User: The target is lysozyme: MDIEKCKAEIKRHEGEVLEIYEDSLGYKTLGIGHLCQPEDPEYAWDIGTKVPQEVVDMYYESDFDKHLKETVHVFGDEKDFYALPENIQHVLVNMCFNLGGTRFSKFRNMLSACREHDWEKMAAEMEDSRWFKQVGRRSVELQASVLNTV

The starting minibinder is: SDLELVKSISFPTFMRIMVAVDDGEDEVSDDPDDRAALRFLSTLSPADKRALYEYKRAEYLAARR

Backbone model:
């Protein structure tokens, strides 16, 4: 896995907003898709409050590490995960970051195909989802990466 | 010292000054302590600013219980 490349790709998909805002579901969010938690100081702060770049970077680094660990956990075996083609590792982490670990874990047929290195089936299972229809360009890009795997 | 000054300001004030540093502002208020904090934080590397943020955040959360 190329950590910096994976982080850059997720950042491009998530965007970066240097303030506290509400996401489309009404949840307090900041930075690069960071869902504010009750233990975060910013959870109690007003929408529109600016957030320093260094703080955004800190939350993103922490969130990325968390979702990488969740991705590996959901996949089931660390050695098998890191044996995947590098682009496939990046696709899985990107999906987990976008969905969260719980919703990501429900892609059972997609994950099974991924463990078998059946990229065509993996891509089909990605498309057969509400996530694929709702997310648009991001899901199409991730699926294209899977289909280009050799 | 300038570090002790930054440790003494409130966490919300610290955060506001950090944003001002990012924006390239050279003033944040009439308070001379806030101005000194701005000048000091403007000299720090991103890594040092992050470390200081972590310190201030931990202090704030400990006091909030």
């Amino acid at each position: 896995m190329d950590i910096e490349k994976c982080k850059a790709e997720i950042k491009r998909h998530e965007g970066e907003v240097l303030e506290i805002y509400e996401d489309s579901l009404g949840y307090k969010t900041l930075g690069i898709g960071h869902l504010c938690q009750p233990e975060d100081p910013e959870y109690a702060w007003d929408i529109g409050t600016k957030v320093p770049q260094e703080v955004v970077d800190m939350y993103y680094e922490s969130d990325f590490d968390k979702h990488l660990k969740e991705t590996v956990h959901v996949f089931g075996d660390e050695k098998d995960f890191y044996a995947l083609p590098e682009n496939i590792q990046h696709v899985l982490v990107n999906m987990c970051f976008n969905l969260g670990g719980t919703r990501f874990s429900k892609f059972r047929n997609m994950l099974s195909a991924c463990r078998e290195h059946d990229w065509e089936k993996m891509a089909a299972e990605m498309e057969d989802s509400r996530w694929f229809k709702q997310v648009g360009r991001r899901s199409v890009e991730l699926q294209a990466s899977v289909l280009n795997t050799v | 010292s300038d570090l002790e000054l930054v440790k003494s300001i409130s966490f919300p004030t610290f955060m506001r000054i950090m944003v001002a540093v990012d924006d390239g502002e050279d003033e944040v208020s009439d308070d001379p302590d806030d101005r000194a904090a701005l000048r000091f934080l403007s000299t720090l590397s991103p890594a040092d600013k992050r470390a200081l943020y972590e310190y201030k955040r931990a202090e704030y959360l400990a006091a909030r219980r």

All structures and outcomes here are computed, not measured.

Weaker or stronger: the binder with phenylalanine 11 to leucine and arginine 50 to leucine?

Advisor: Far stronger, by prediction, so this becomes the incumbent, the design that further swaps build on. The start has no reliable placement, but now Leu11 in binder helix 2 rests against target Pro41 and Trp45, and Leu50 in helix 4 against target Glu54 and Met58. Leucine plausibly suits these partly nonpolar surfaces, though neither swap can be credited alone.

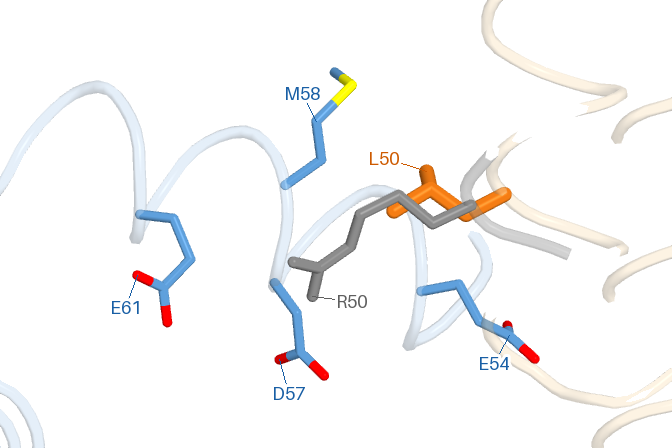
Arginine 50 to leucine, old side chain gray and new orange, with target Glu54, Asp57, Met58 and Glu61 in blue. Throughout, dashed lines are the polar contacts of just the one model drawn; some don't hold up in repeat predictions, and the text doesn't count them.

User: How would aspartate 23 to glutamate and proline 46 to serine change engagement?

Advisor: They strengthen predicted engagement, and both are kept. Asp23 has no lasting contact, whereas the longer Glu23 reaches target Lys50 for a salt bridge. Ser46 keeps proline's packing against target Glu54 and adds a hydrogen bond to it. Either gain could contribute.

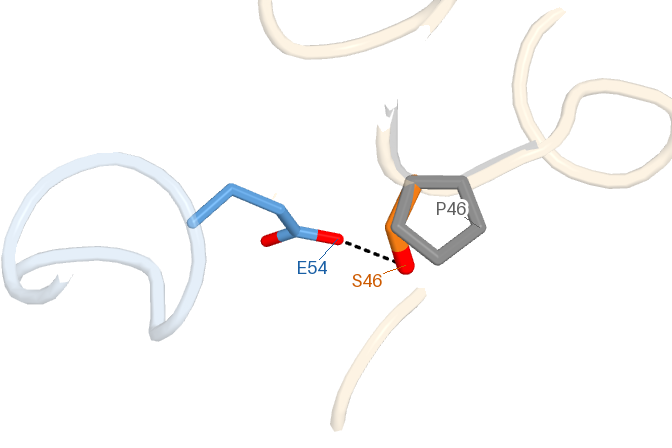
Proline 46 to serine, with target Glu54.

User: Predict the outcome of leucine 11 to valine and aspartate 22 to glutamine on complex formation.

Advisor: It is predicted to be strongly disfavoured, and the incumbent stays. Leu11 had covered target Pro41 and Trp45, while Asp22 hydrogen-bonded to the backbone of target Gln53. The variant has no dependable placement. The shorter, beta-branched valine may fit poorly, but this trial cannot separate the swaps.

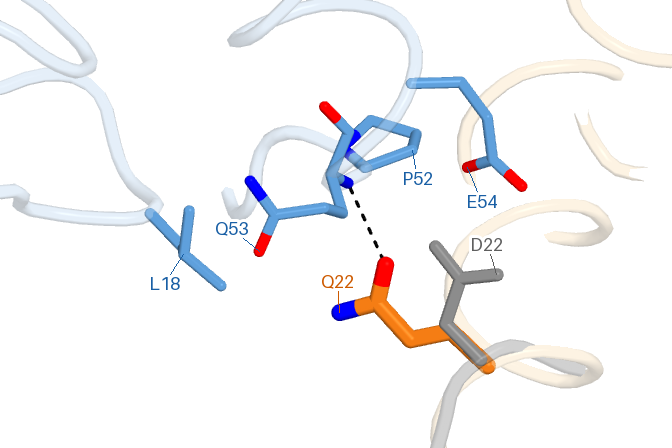
Aspartate 22 to glutamine, with target Pro52, Gln53 and Glu54.

User: Weaker or stronger with methionine 15 to alanine and leucine 61 to arginine?

Advisor: Neither, as modelled, so the incumbent stands. Ala15 retains methionine's contacts with target Trp45 and Pro52 but loses Val51. Arg61 trades leucine's packing on target Pro41 for a brush with Glu39. Elsewhere, binder Arg57 gains target Met58 and binder Leu11 loses target Trp45, so the changes may offset each other.

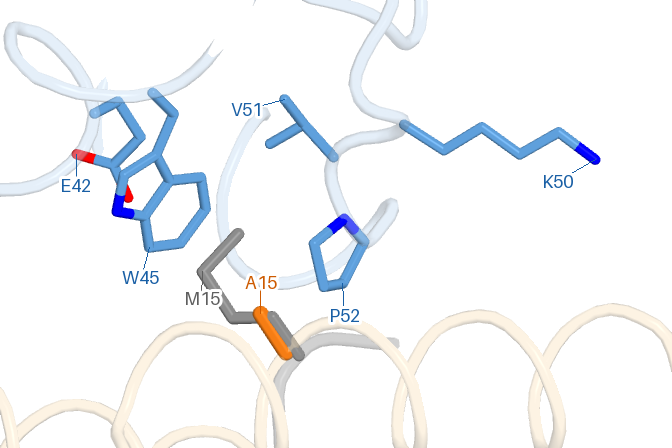
Methionine 15 to alanine, with target Trp45, Val51 and Pro52.

User: How would aspartate 22 to leucine and leucine 50 to methionine affect engagement?

Advisor: They greatly weaken predicted engagement and are dropped. No convincing complex emerges. A leucine side chain cannot make Asp22's hydrogen bond to target Gln53, and flexible methionine may sit less snugly than Leu50 against target Glu54 and Met58.

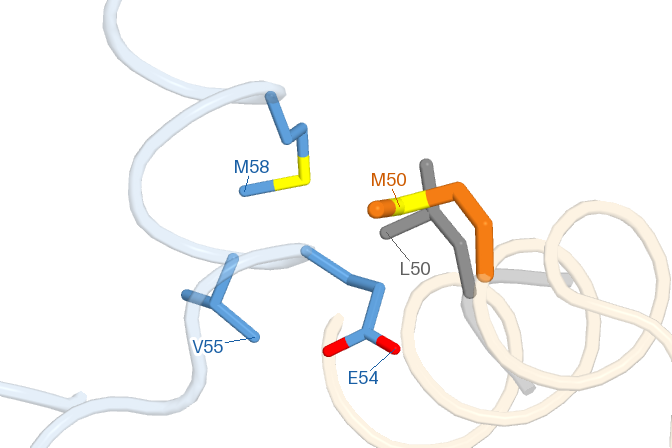
Leucine 50 to methionine, overlaid on the earlier design's pose, with target Glu54, Val55 and Met58.

User: What happens to complex formation with leucine 11 to valine and glutamate 59 to arginine?

Advisor: It is predicted to be heavily disfavoured, with no trustworthy pose, so neither is kept. Binder Glu59 has no steady target contact, while Leu11 touches target Pro41 and Trp45. Valine has now appeared in two large setbacks, suggesting that leucine's reach matters, although the charge reversal could also hurt.

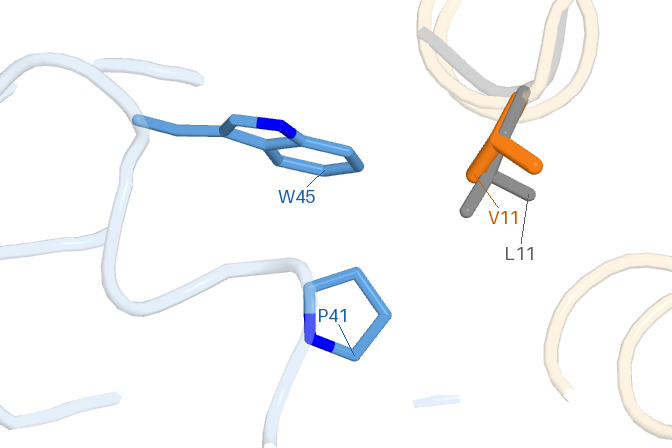
Leucine 11 to valine, with target Pro41 and Trp45.

User: Weaker or stronger with proline 12 to glutamine and methionine 15 to alanine?

Advisor: Stronger in the prediction, giving a new incumbent. Gln12 lies against target Trp45 as proline did, and Ala15 again keeps target Trp45 and Pro52 while losing Val51. Binder Tyr53 shifts from target Met58 to Trp45, and binder Asp22 loses its hydrogen bond. These contacts do not clearly explain the gain; removing a proline may help helix 2.

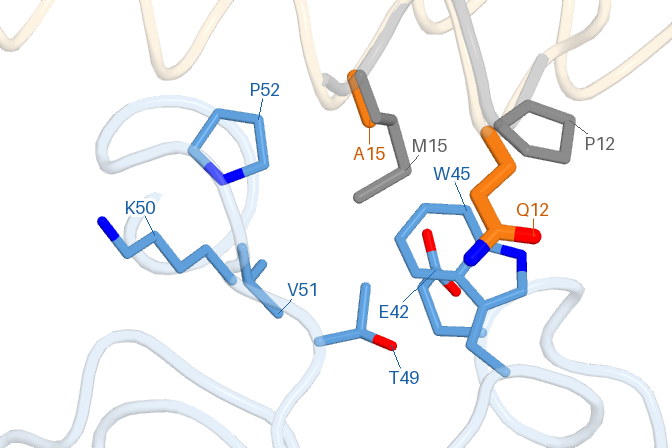
Proline 12 to glutamine and methionine 15 to alanine, with target Trp45, Val51 and Pro52.

User: How would tyrosine 53 to valine and tyrosine 60 to isoleucine change engagement?

Advisor: Computed engagement weakens sharply, and the incumbent holds. Tyr53 had hydrogen-bonded to target Glu42 and packed against Trp45 and Val55, while Tyr60 lay on target Pro41. The variant cannot be placed with confidence, perhaps because the smaller side chains lack the rings' reach and Tyr53's hydroxyl.

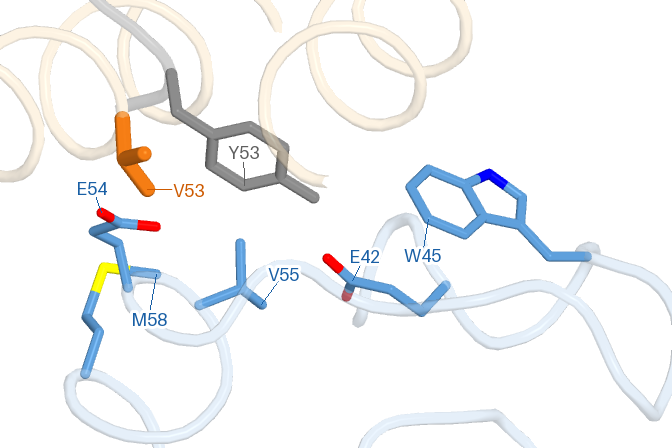
Tyrosine 53 to valine, with target Glu42, Trp45 and Val55.

User: Predict complex formation with glutamate 23 to proline and arginine 64 to lysine.

Advisor: It is predicted to be disfavoured, so both are discarded. Pro23 loses the salt bridge to target Lys50 and may strain its helix. Lys64 hydrogen-bonds to the backbone of target Pro38, which arginine only grazed, but that apparently does not compensate.

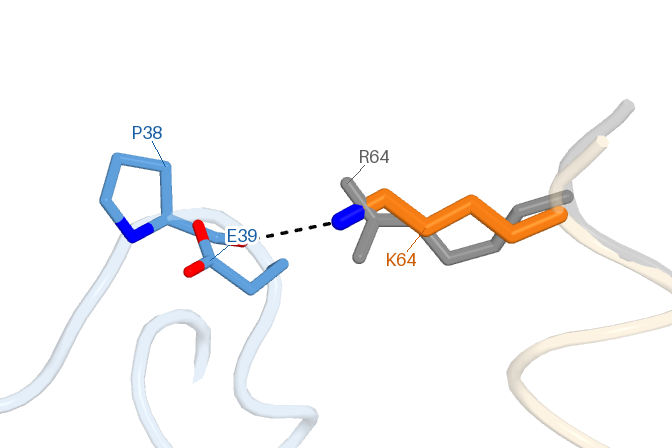
Arginine 64 to lysine, with target Pro38 and Glu39.

User: Weaker or stronger with leucine 11 to alanine and leucine 50 to phenylalanine?

Advisor: Much weaker, by prediction, leaving the incumbent in place. No reliable pose remains to inspect. Alanine may be too short to reach target Pro41 as Leu11 does, and phenylalanine too bulky for Leu50's place against target Glu54 and Met58.

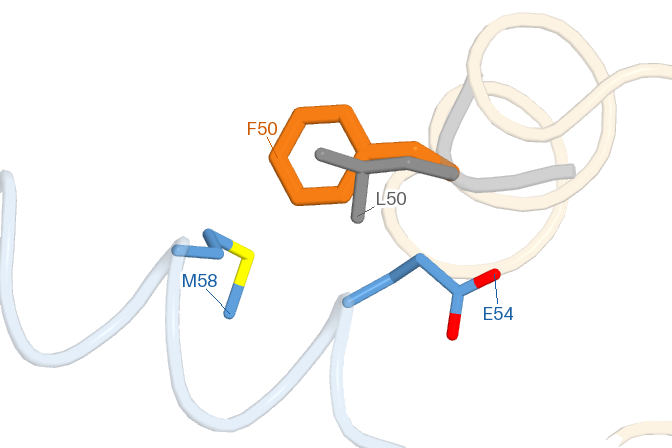
Leucine 50 to phenylalanine, with target Glu54 and Met58.

User: How would aspartate 22 to tryptophan and arginine 57 to threonine alter engagement?

Advisor: They severely weaken modelled engagement and are not kept. Arg57 had formed a salt bridge with target Asp40, packed against Pro41 and hydrogen-bonded to Tyr59, which threonine probably cannot match. Trp22 removes a negative charge near target Glu54 but adds considerable bulk. Without a credible pose, the cause stays uncertain.

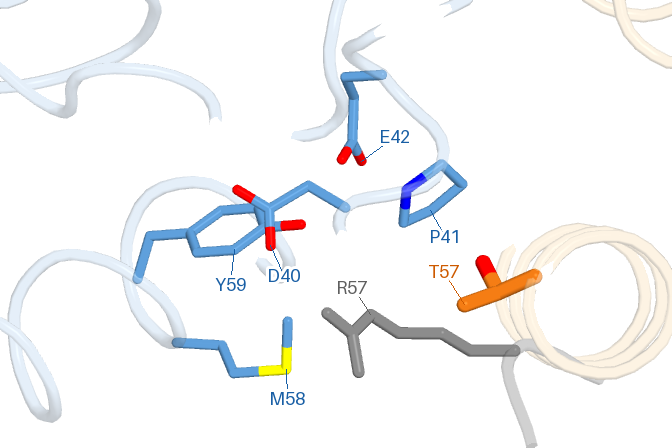
Arginine 57 to threonine, with target Asp40, Pro41 and Tyr59.

User: What do lysine 49 to arginine and leucine 50 to isoleucine do to complex formation?

Advisor: It is predicted to be strongly disfavoured, and the incumbent remains. Lys49 had paired with the charge of target Glu54, and Leu50 rested on that residue and target Met58. Both swaps preserve chemical character, yet no clear placement survives, suggesting that side-chain shape matters here.

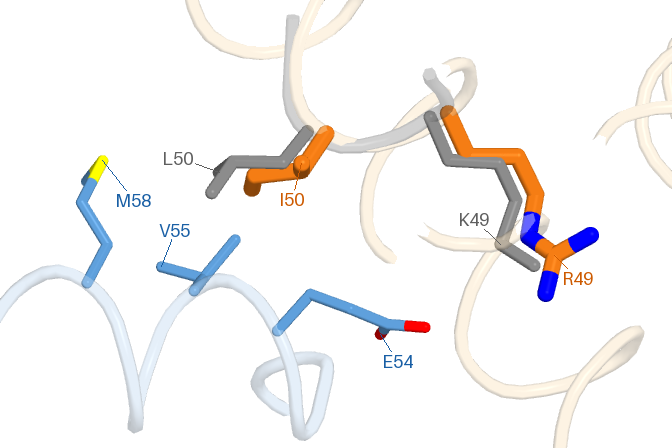
Lysine 49 to arginine and leucine 50 to isoleucine, with target Glu54, Val55 and Met58.

User: Weaker or stronger with aspartate 22 to glutamine and leucine 61 to arginine?

Advisor: Neither: predicted binding is about the same, and the incumbent stays. Gln22 removes the like charge near target Glu54 and hydrogen-bonds to the Gln53 backbone. Arg61 gives up target Pro41 and just grazes Glu39, while binder Arg57 gains packing on target Tyr59. Glutamine seems tolerated, which points further to Val11 in their earlier pairing.

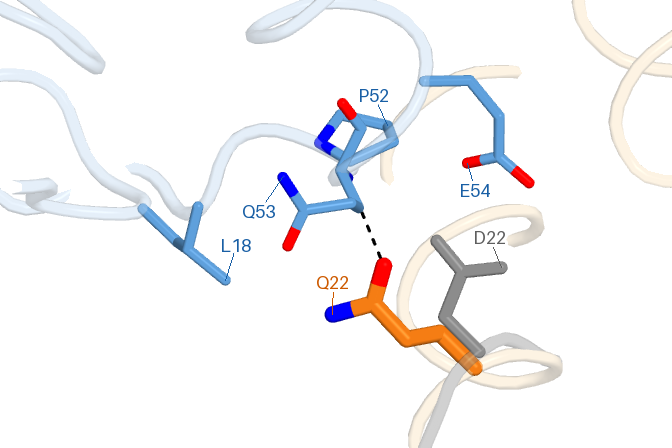
Aspartate 22 to glutamine, with target Pro52, Gln53 and Glu54.

User: How would valine 19 to isoleucine and arginine 64 to leucine change engagement?

Advisor: They weaken predicted engagement and are set aside. Ile19 touches target Lys50, Val51 and Pro52 as valine does, but binder Glu23 loses its salt bridge to that lysine, possibly disturbed by the added bulk. Leu64 also loses arginine's faint contact with target Pro38.

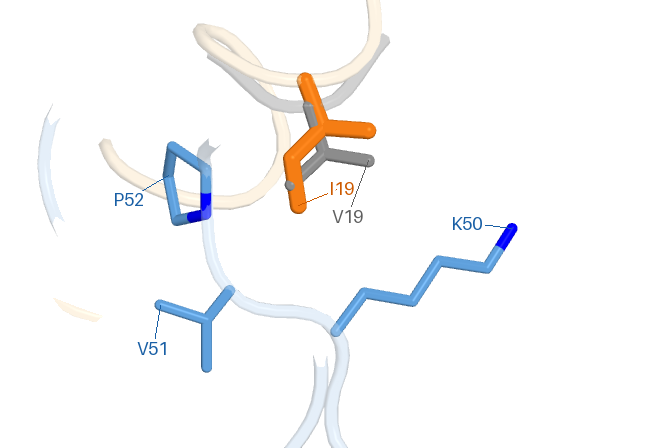
Valine 19 to isoleucine, with target Lys50, Val51 and Pro52.

User: Predict complex formation with leucine 50 to arginine and arginine 57 to leucine.

Advisor: It is predicted to be greatly disfavoured, with no dependable pose, so the incumbent holds. Arg50 returns a charge to where leucine packed against target Glu54 and Met58. Leu57 cannot supply arginine's salt bridge to target Asp40 or hydrogen bond to Tyr59. Either could account for the drop.

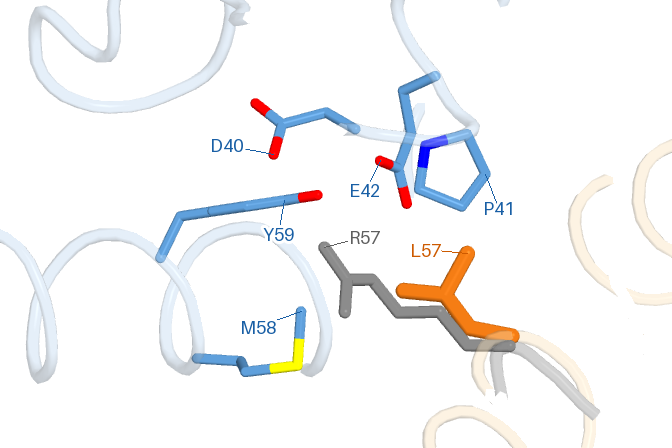
Arginine 57 to leucine, overlaid on the earlier design's pose, with target Asp40, Pro41 and Tyr59.

User: Weaker or stronger with tyrosine 60 to tryptophan and leucine 61 to arginine?

Advisor: Stronger, as computed, and both join the incumbent. The old residues each touched only target Pro41. Trp60 spreads across target Glu39, Asp40 and Pro41, while Arg61 hydrogen-bonds to the backbone of target Glu39 and forms a salt bridge with Asp40. Binder Asp22 regains its hydrogen bond, and binder Tyr53 moves from target Trp45 back to Met58. Arg61 made little contact beside Tyr60, so the larger ring may help position it.

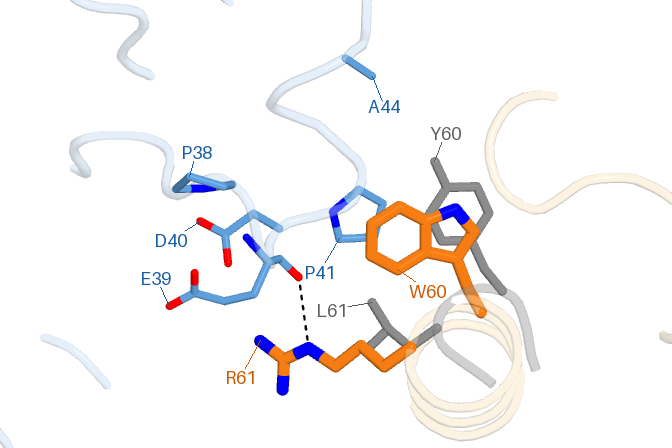
Tyrosine 60 to tryptophan and leucine 61 to arginine, with target Glu39, Asp40 and Pro41.

User: Which design is best overall?

Advisor: This incumbent, with a confidently modelled interface and far better predicted binding than the start: SDLELVKSISLQTFARIMVAVDEGEDEVSDDPDDRAALRFLSTLSSADKLALYEYKRAEWRAARR

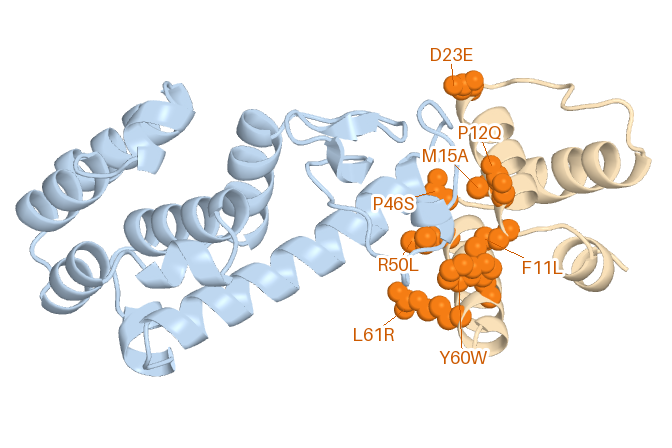
The final complex, target pale blue and binder pale orange, with side chains that differ from the start as orange spheres.

User: What does this target want from a binder?

Advisor: The predictions favour closely fitted packing bordered by complementary charges. On binder helix 2, that means Leu11 against target Pro41, Gln12 and a small Ala15 against target Trp45, Val19 on the target's Lys50 to Pro52 loop, and acidic Glu23 reaching that lysine.

On helix 4, they favour Ser46 and Lys49 as polar partners for target Glu54, leucine at 50 against target Met58, aromatic rings at 53 and 60, and arginines at 57 and 61 facing target Asp40, with Arg61 accompanied by Trp60.

They argue against shrinking Leu11, replacing Leu50 even with similar residues, removing the rings or Arg57, and breaking Glu23's salt bridge. Because the swaps come in pairs, each of these single-position preferences remains an inference.